User: The target is an ESAT-6-like protein from a Lachnospiraceae bacterium: MNIIETNTETMKTDTGTISGYISNLRNASKAIEGIIGTLSGSWEGEAATTYETRLKNDVTKLNELIDAISELNQGTQTAGTRYEQCENNVADIISSINV
The starting design is a 70-residue minibinder: NSLRDFLSGASPSELIRPAIEPMEEFAEELRDLAAFLARSPGSELARAAAELFPIADDMFETLDELRRAV

Predicted structure:
Amino acid sequence: MNIIETNTETMKTDTGTISGYISNLRNASKAIEGIIGTLSGSWEGEAATTYETRLKNDVTKLNELIDAISELNQGTQTAGTRYEQCENNVADIISSINV
Amino acid sequence: NSLRDFLSGASPSELIRPAIEPMEEFAEELRDLAAFLARSPGSELARAAAELFPIADDMFETLDELRRAV
Repeated sequence: MNIIETNTETMKTDTGTISGYISNLRNASKAIEGIIGTLSGSWEGEAATTYETRLKNDVTKLNELIDAISELNQGTQTAGTRYEQCENNVADIISSINV
Repeated sequence: NSLRDFLSGASPSELIRPAIEPMEEFAEELRDLAAFLARSPGSELARAAAELFPIADDMFETLDELRRAV
């Protein structure tokens, strides 16, 4: 019965899957930071100064957003892990529409 | 009880979702920068553009998937 419904997958959003997406975003941010460093040495002019400053500021904001959702996901994952361990009948809990 | 309230009221989707749109806006800015660099003289700028486009595309794809997961 539980195999048939895709909405069960939606209701059981996997914090591990979200962690993977957060990791992808963090990897992208690191790659962008590397490119900024390369550009700082080779990009010149008024446009370069303006864009570089905006990009550095926006990467900082991006990292803050990634950190925020990472902390939210980690808090949820920690709580879920502890309750799953205490109630390591986890399929029963989910089937009952409770944790 | 608190577990039911957690699942119904303060789900990860509700807490994470507001961060998605600003990150999509950043990915659009990254594409705009890459397009500008691609038209600029200099092989290092063109190389940076070639590296930035796939990163922006990966961000959009990841954020779209994150939006569906939360």
Where do they meet?

Model: The binder's two helices lie along a mostly helical, hydrophobic target surface, running from Ile18, Tyr21 and Leu72 through Leu25, Ile32, Leu55 and Leu62 to Leu39 and the loop residue Trp43. The target's charged Arg54, Asp58 and Lys61 border it. All structures and outcomes here are computed predictions, untested by experiment.

User: In the first round, is the binder's Glu29→Arg/Glu65→Gly variant predicted to bind worse than the starting design?

Model: No, far better, and it becomes the working design. Glu29, in the first helix, sits near the target's like-charged Asp58. Arg29 makes no steady contact, but plausibly relieves that repulsion. In the second helix, Gly65 loses most of the glutamate's contact with target Tyr21, while Glu51 gains contact with target Ile35. Neither mutation can be credited alone.

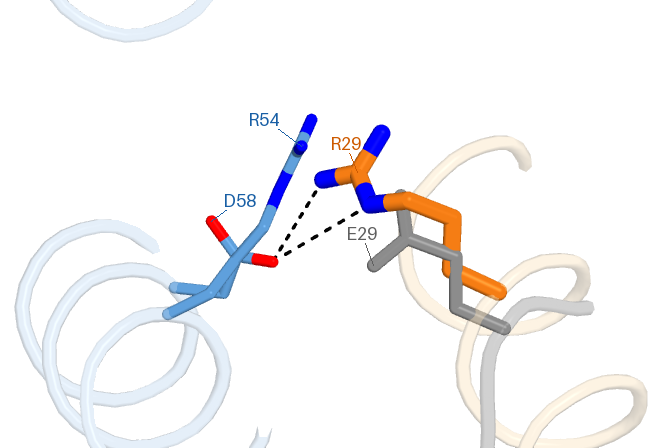
Glu29→Arg near Arg54 and Asp58, with the old side chain gray, the new one orange and target residues blue. Each close-up shows one of several predicted models, with close polar atoms joined by dashes; a bond that most other predictions lack is treated as absent in the text.

User: Can Ser8→Arg/Phe26→Arg out-bind the working design in the predictions?

Model: Yes, it can, and both mutations carry forward. Loop position 8 has no steady contact either way. Phe26 lies against target Ile32, Leu55, Asp58 and Leu62, whereas Arg26 rests on Lys61 and forms a salt bridge with Asp58. Binder Arg29 now reaches Asp58 too. Complementing that acid may offset the lost hydrophobic packing.

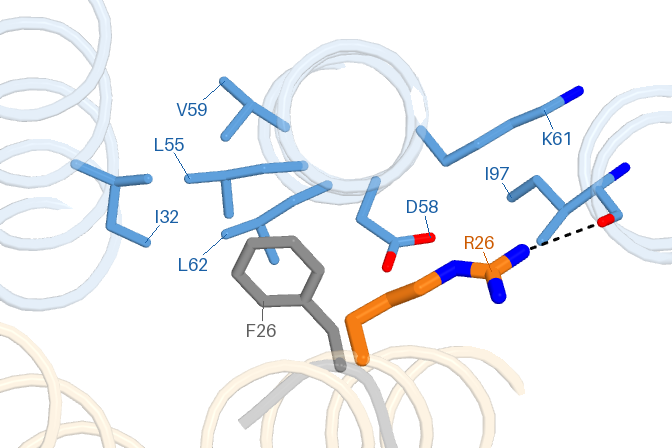
Phe26→Arg with target Ile32, Leu55, Asp58, Lys61 and Leu62.

User: With Leu15→Gln/Thr62→Asp, does the modelled binder become less sticky?

Model: Yes, much less, so the working design stays. Gln15, in the first helix, still meets target Leu72, but with a polar group. Thr62, in the second, touches target Tyr21, Asn24 and Leu25; Asp62 hydrogen-bonds to Asn24 and loses Tyr21. Both mutations probably pay for shedding water beside hydrophobic side chains.

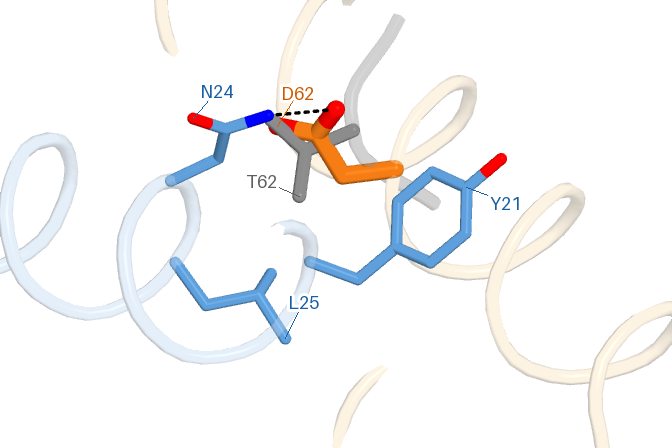
Thr62→Asp with target Tyr21, Asn24 and Leu25.

User: How does Arg4→Gln/Leu15→Tyr/Arg26→Leu/Ile55→Val alter recognition of the target?

Model: Predicted recognition worsens sharply, and the variant is dropped. Loop position 4 has no steady contact before or after, and the bulkier Tyr15 stays against target Leu72. Leu26 trades the salt bridge for contact with target Leu62. Val55, in the second helix, keeps target Ala28 and Ile32 but loses Ala31. This round cannot separate their costs.

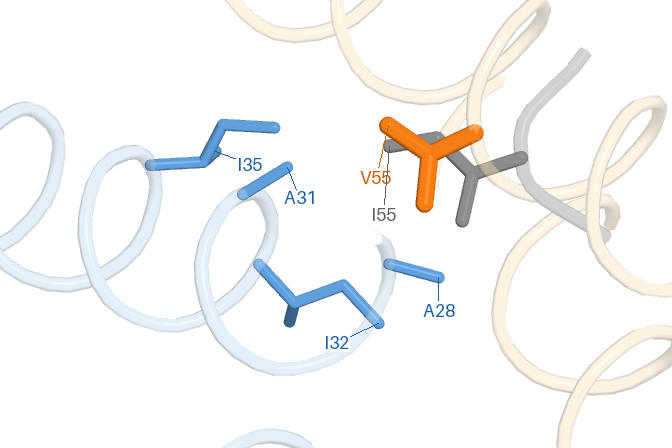
Ile55→Val with target Ala28, Ala31, Ile32 and Ile35.

User: Predict the consequence of Ser13→Ala/Leu66→Ile for target engagement.

Model: Probably much weaker engagement, so neither is kept. Ser13 only grazes target Ile18, and Ala13 makes no steady contact. Leu66, late in the second helix, lies against target Ile18 and Tyr21; Ile66 keeps only Tyr21. The binder shifts, and its Pro12 leaves target Thr76. Isoleucine branches closer to the backbone, which may suit this spot poorly.

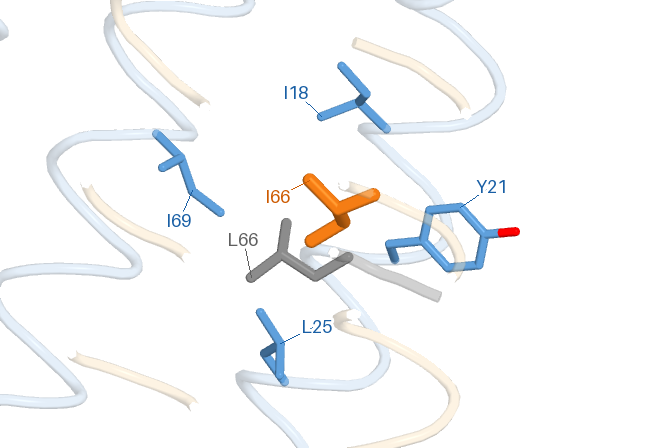
Leu66→Ile with target Ile18, Tyr21, Leu25 and Ile69.

User: Tell me whether Met23→Ile/Thr62→Asp affects binding.

Model: It seems to: predicted binding weakens greatly, and the working design stands. Met23 reaches from the first helix to target Leu25, Leu62 and Leu65, perhaps helped by its length and flexibility. Neither Ile23 nor Asp62 holds a steady contact. The binder moves, losing Arg26's salt bridge and Ile16's contact with target Leu72.

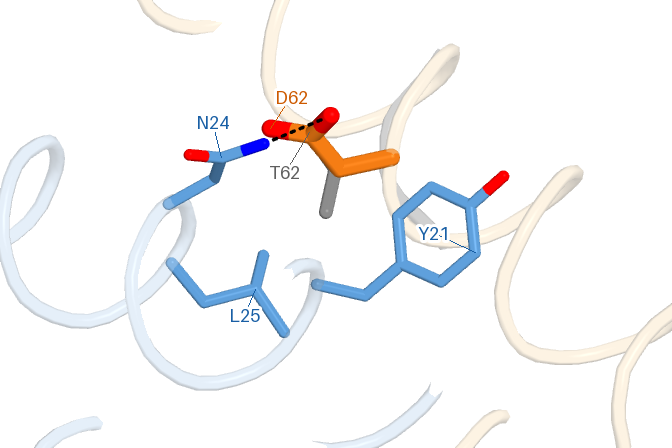
Thr62→Asp beside target Tyr21, Asn24 and Leu25.

User: Is Pro22→Phe/Thr62→Asp predicted to bind worse than the working design?

Model: Yes, far worse, and it is set aside. Phe22, in the first helix, meets target Leu65 as proline does. Asp62 keeps the threonine's partners and hydrogen-bonds to target Asn24, while binder Met23 loses target Leu25. Asp62 has now fared badly with different accompanying mutations, suggesting that a hydrogen bond does not repay placing charge here.

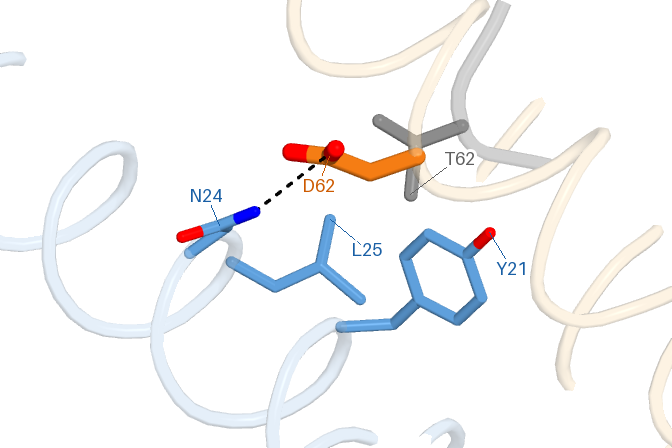
Thr62→Asp shown against target Tyr21, Asn24 and Leu25.

User: Can Pro12→Val/Leu33→Ala/Leu66→Ser/Ala69→Leu out-bind the working design?

Model: No, it is predicted to fall far short and is discarded. With no reliable placement, only the old contacts are informative: Pro12 with target Thr76, Leu33 with Tyr51 and Leu55, Leu66 with Ile18 and Tyr21, and Ala69 with Tyr21. Shrinking both leucines may strip hydrophobic packing from widely separated parts of the site.

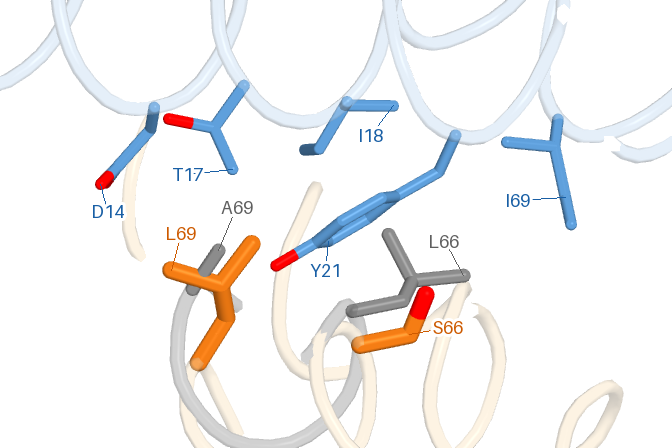
Ala69→Leu and Leu66→Ser with target Asp14, Thr17, Ile18, Tyr21 and Ile69.

User: With Leu63→Met/Leu66→Tyr, is the binder expected to become less sticky?

Model: Yes, far less, so both leucines stay. In the working design, Leu63 rests on target Leu25, and Leu66 on Ile18 and Tyr21. The variant's position is too uncertain to read contacts from. Tyrosine may be too bulky for a leucine-shaped space, though methionine could also contribute.

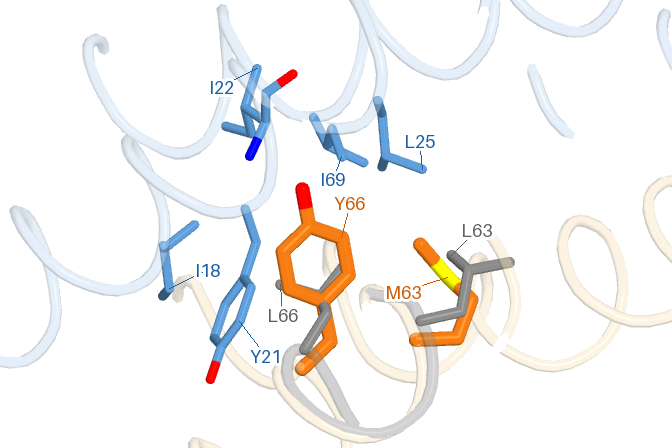
Leu66→Tyr and Leu63→Met, laid onto the earlier design's pose, with target Ile18, Tyr21, Ile22, Leu25 and Ile69.

User: How does Leu30→Asn/Glu51→Ser alter recognition?

Model: Predicted recognition is much poorer, and neither carries forward. Leu30, midway along the first helix, lies against target Ile32; Asn30 instead hydrogen-bonds to target Asp58. Ser51 keeps the contact with target Ile35, but binder Pro12, Met23 and Arg29 each lose a partner. A small polar residue probably serves this hydrophobic patch poorly.

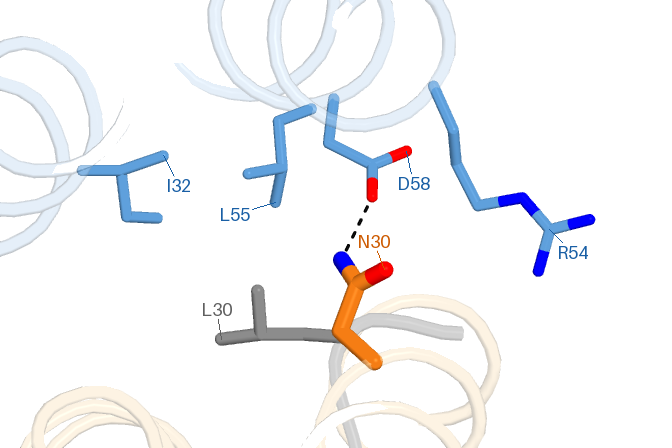
Leu30→Asn with target Ile32, Arg54, Leu55 and Asp58.

User: Predict what Arg8→Lys/Ile16→Leu/Arg26→Glu/Leu52→Met does to engagement.

Model: Probably far weaker engagement, so the working design stays. Beforehand, Arg8 has no steady partner, Ile16 sits among target Ile18, Ile69, Leu72 and Asn73, and Leu52 touches target Ile35. No trustworthy arrangement emerges for the variant. Glu26 would replace the salt bridge to target Asp58 with repulsion, a plausible but unisolated cause.

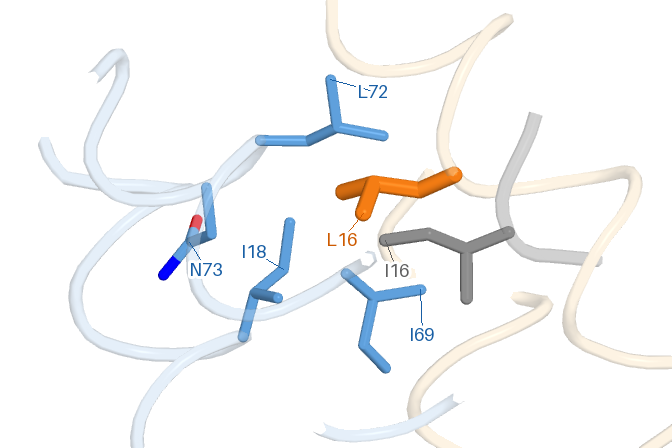
Ile16→Leu with target Ile18, Ile69, Leu72 and Asn73.

User: Tell me whether Glu44→Ile/Leu66→Tyr affects binding.

Model: It seems to: predicted binding drops steeply, and the pair is rejected. Glu44, early in the second helix, touches target Ser42, and isoleucine removes its polar character. Again the binder cannot be placed with confidence. Tyr66 recurs in that outcome, adding to the suspicion that it fits badly against target Ile18 and Tyr21.

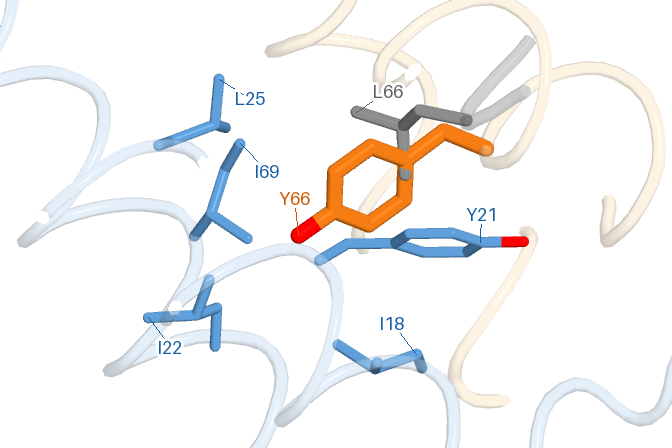
Leu66→Tyr with target Ile18, Tyr21, Ile22, Leu25 and Ile69.

User: Is Ser13→Ala/Leu30→Tyr/Leu33→Val/Glu44→Lys predicted to bind worse than the working design?

Model: No, better, and it becomes the working design. Tyr30 extends beyond target Ile32 to Leu55, Asp58, Val59 and Leu62, hydrogen-bonding to the backbone of Asp58 and Val59. Its ring covers much of the patch Phe26 once occupied, which plausibly helps. Val33 retains target Tyr51 and Leu55. Lys44 touches target Leu39 and hydrogen-bonds to Ser42 and the Thr38 backbone. The credit cannot be divided, but Ala13, again without steady contact, appears tolerable, pointing to Ile66 as the earlier problem.

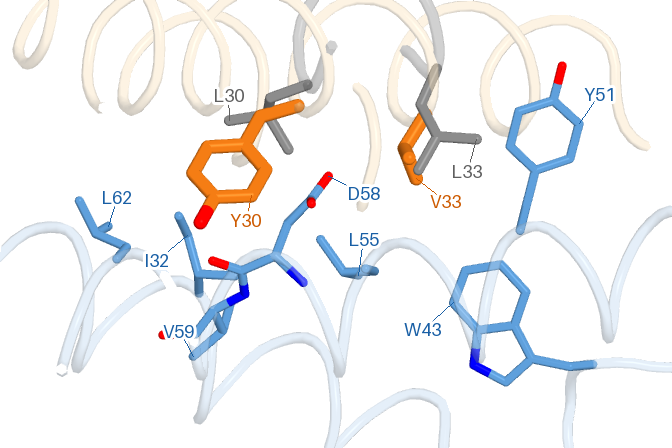
Leu30→Tyr and Leu33→Val with target Ile32, Trp43, Tyr51, Leu55, Asp58, Val59 and Leu62.

User: Can Leu7→Phe/Tyr30→Phe out-bind the working design in the predictions?

Model: Yes, it can, and both are kept. In the loop, Phe7 loses the leucine's contact with target Ala91. Phe30 keeps the tyrosine's packing without its hydrogen bonds, suggesting that the ring matters more than the hydroxyl. Elsewhere, binder Asp32 gains a salt bridge with target Arg54.

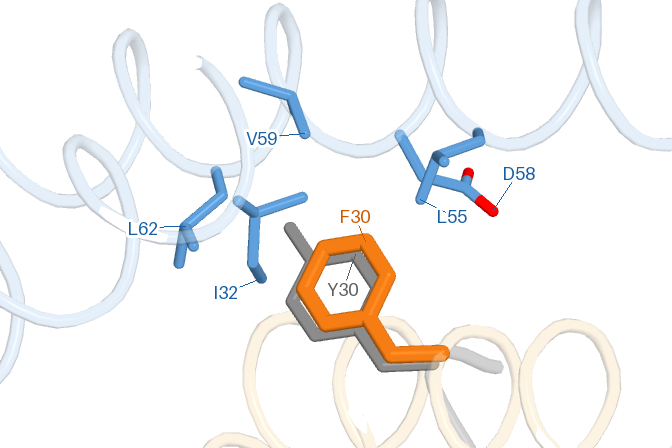
Tyr30→Phe with target Ile32, Leu55, Asp58, Val59 and Leu62.

User: With Arg4→Gln/Arg26→Leu, does the modelled binder become less sticky?

Model: No, about equally sticky, so the working design is unchanged. Gln4 loses a glancing contact with target Glu87. Leu26 gives up the salt bridge, still touches target Asp58 and Lys61, and adds Leu62. Packing may substitute for charge pairing here. That casts suspicion on Tyr15 or Val55 in the earlier round containing this pair, although the surrounding sequence differs.

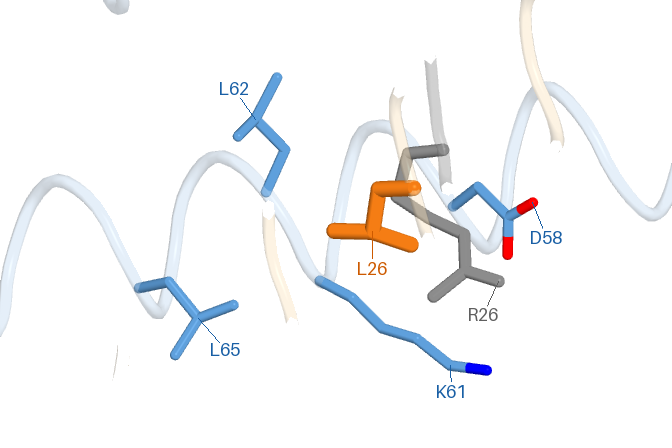
Arg26→Leu with target Asp58, Lys61, Leu62 and Leu65.

User: How does Ile16→Leu/Arg29→Asn alter recognition?

Model: Predicted recognition worsens, and neither is adopted. Leu16 retains target Ile18, Ile69 and Leu72. Arg29 by now forms a salt bridge with target Asp58, despite lying near Arg54; Asn29 hydrogen-bonds to both. Neutral bonds may be a weaker substitute, or leucine may fit less snugly.

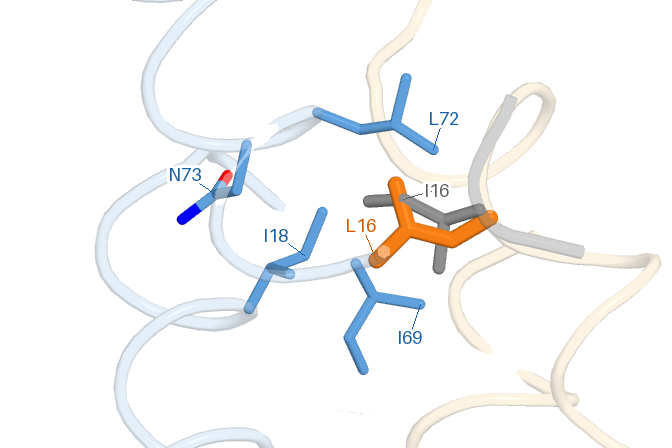
Ile16→Leu among target Ile18, Ile69, Leu72 and Asn73.

User: Predict the consequence of Leu15→Glu/Leu45→Val for engagement.

Model: Probably much weaker engagement, so both leucines remain. Glu15 puts a charge against the hydrophobic target Leu72, and the shorter Val45, in the second helix, scarcely reaches target Leu39. Either could be costly. Binder Asp32 also loses its salt bridge, and Lys44 its hydrogen bond to the target backbone.

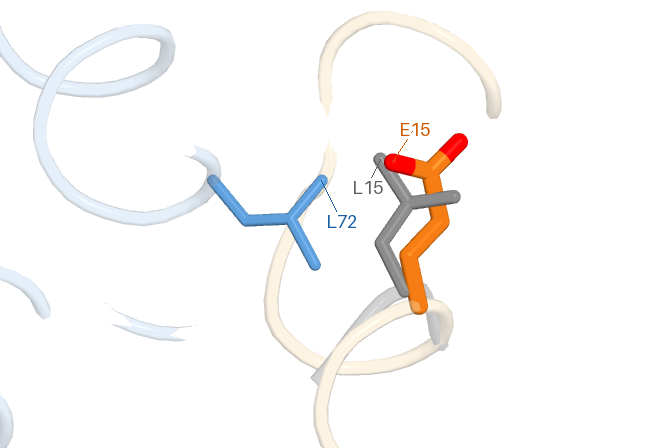
Leu15→Glu beside target Leu72.

User: Which design is best overall?

Model: The one carrying Leu7→Phe/Ser8→Arg/Ser13→Ala/Phe26→Arg/Glu29→Arg/Leu30→Phe/Leu33→Val/Glu44→Lys/Glu65→Gly. It is predicted to bind far better than the start, with a confidently modelled interface.
Its sequence is: NSLRDFFRGASPAELIRPAIEPMEERAERFRDVAAFLARSPGSKLARAAAELFPIADDMFETLDGLRRAV

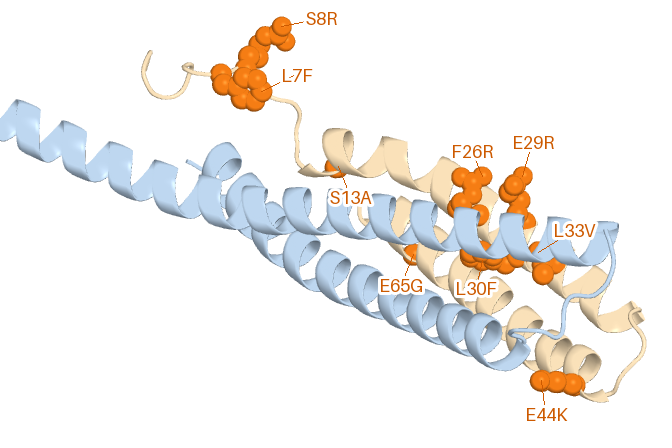
The final complex, with the target pale blue, the binder pale orange and side chains differing from the start as orange spheres.

User: What does this target want from a binder?

Model: The predictions favor a continuous hydrophobic face with compatible charges along its edge, though no mutation appears alone, so individual preferences are inferences.

Centrally, they favor an aromatic ring at binder position 30, against target Ile32, Leu55, Val59 and Leu62, with Met23 reaching Leu25 and Leu65, and Ile55 on Ala28, Ala31 and Ile32. At one end, binder Leu15 and Ile16 cover target Leu72, while Leu66 fits Ile18 and Tyr21. At the other, binder Val33, Phe36, Leu37 and Leu45 cover the surface around target Leu39, Trp43 and Tyr51, with Lys44 adding hydrogen bonds.

Beside target Asp58, they favor arginine at binder position 29 and arginine or leucine at 26. They disfavor acids at either position, aspartate at 62, asparagine at 30, polar replacements for Leu15, and every replacement tried for Leu66. Here, preserving well-shaped hydrophobic packing appears to matter more than adding hydrogen bonds.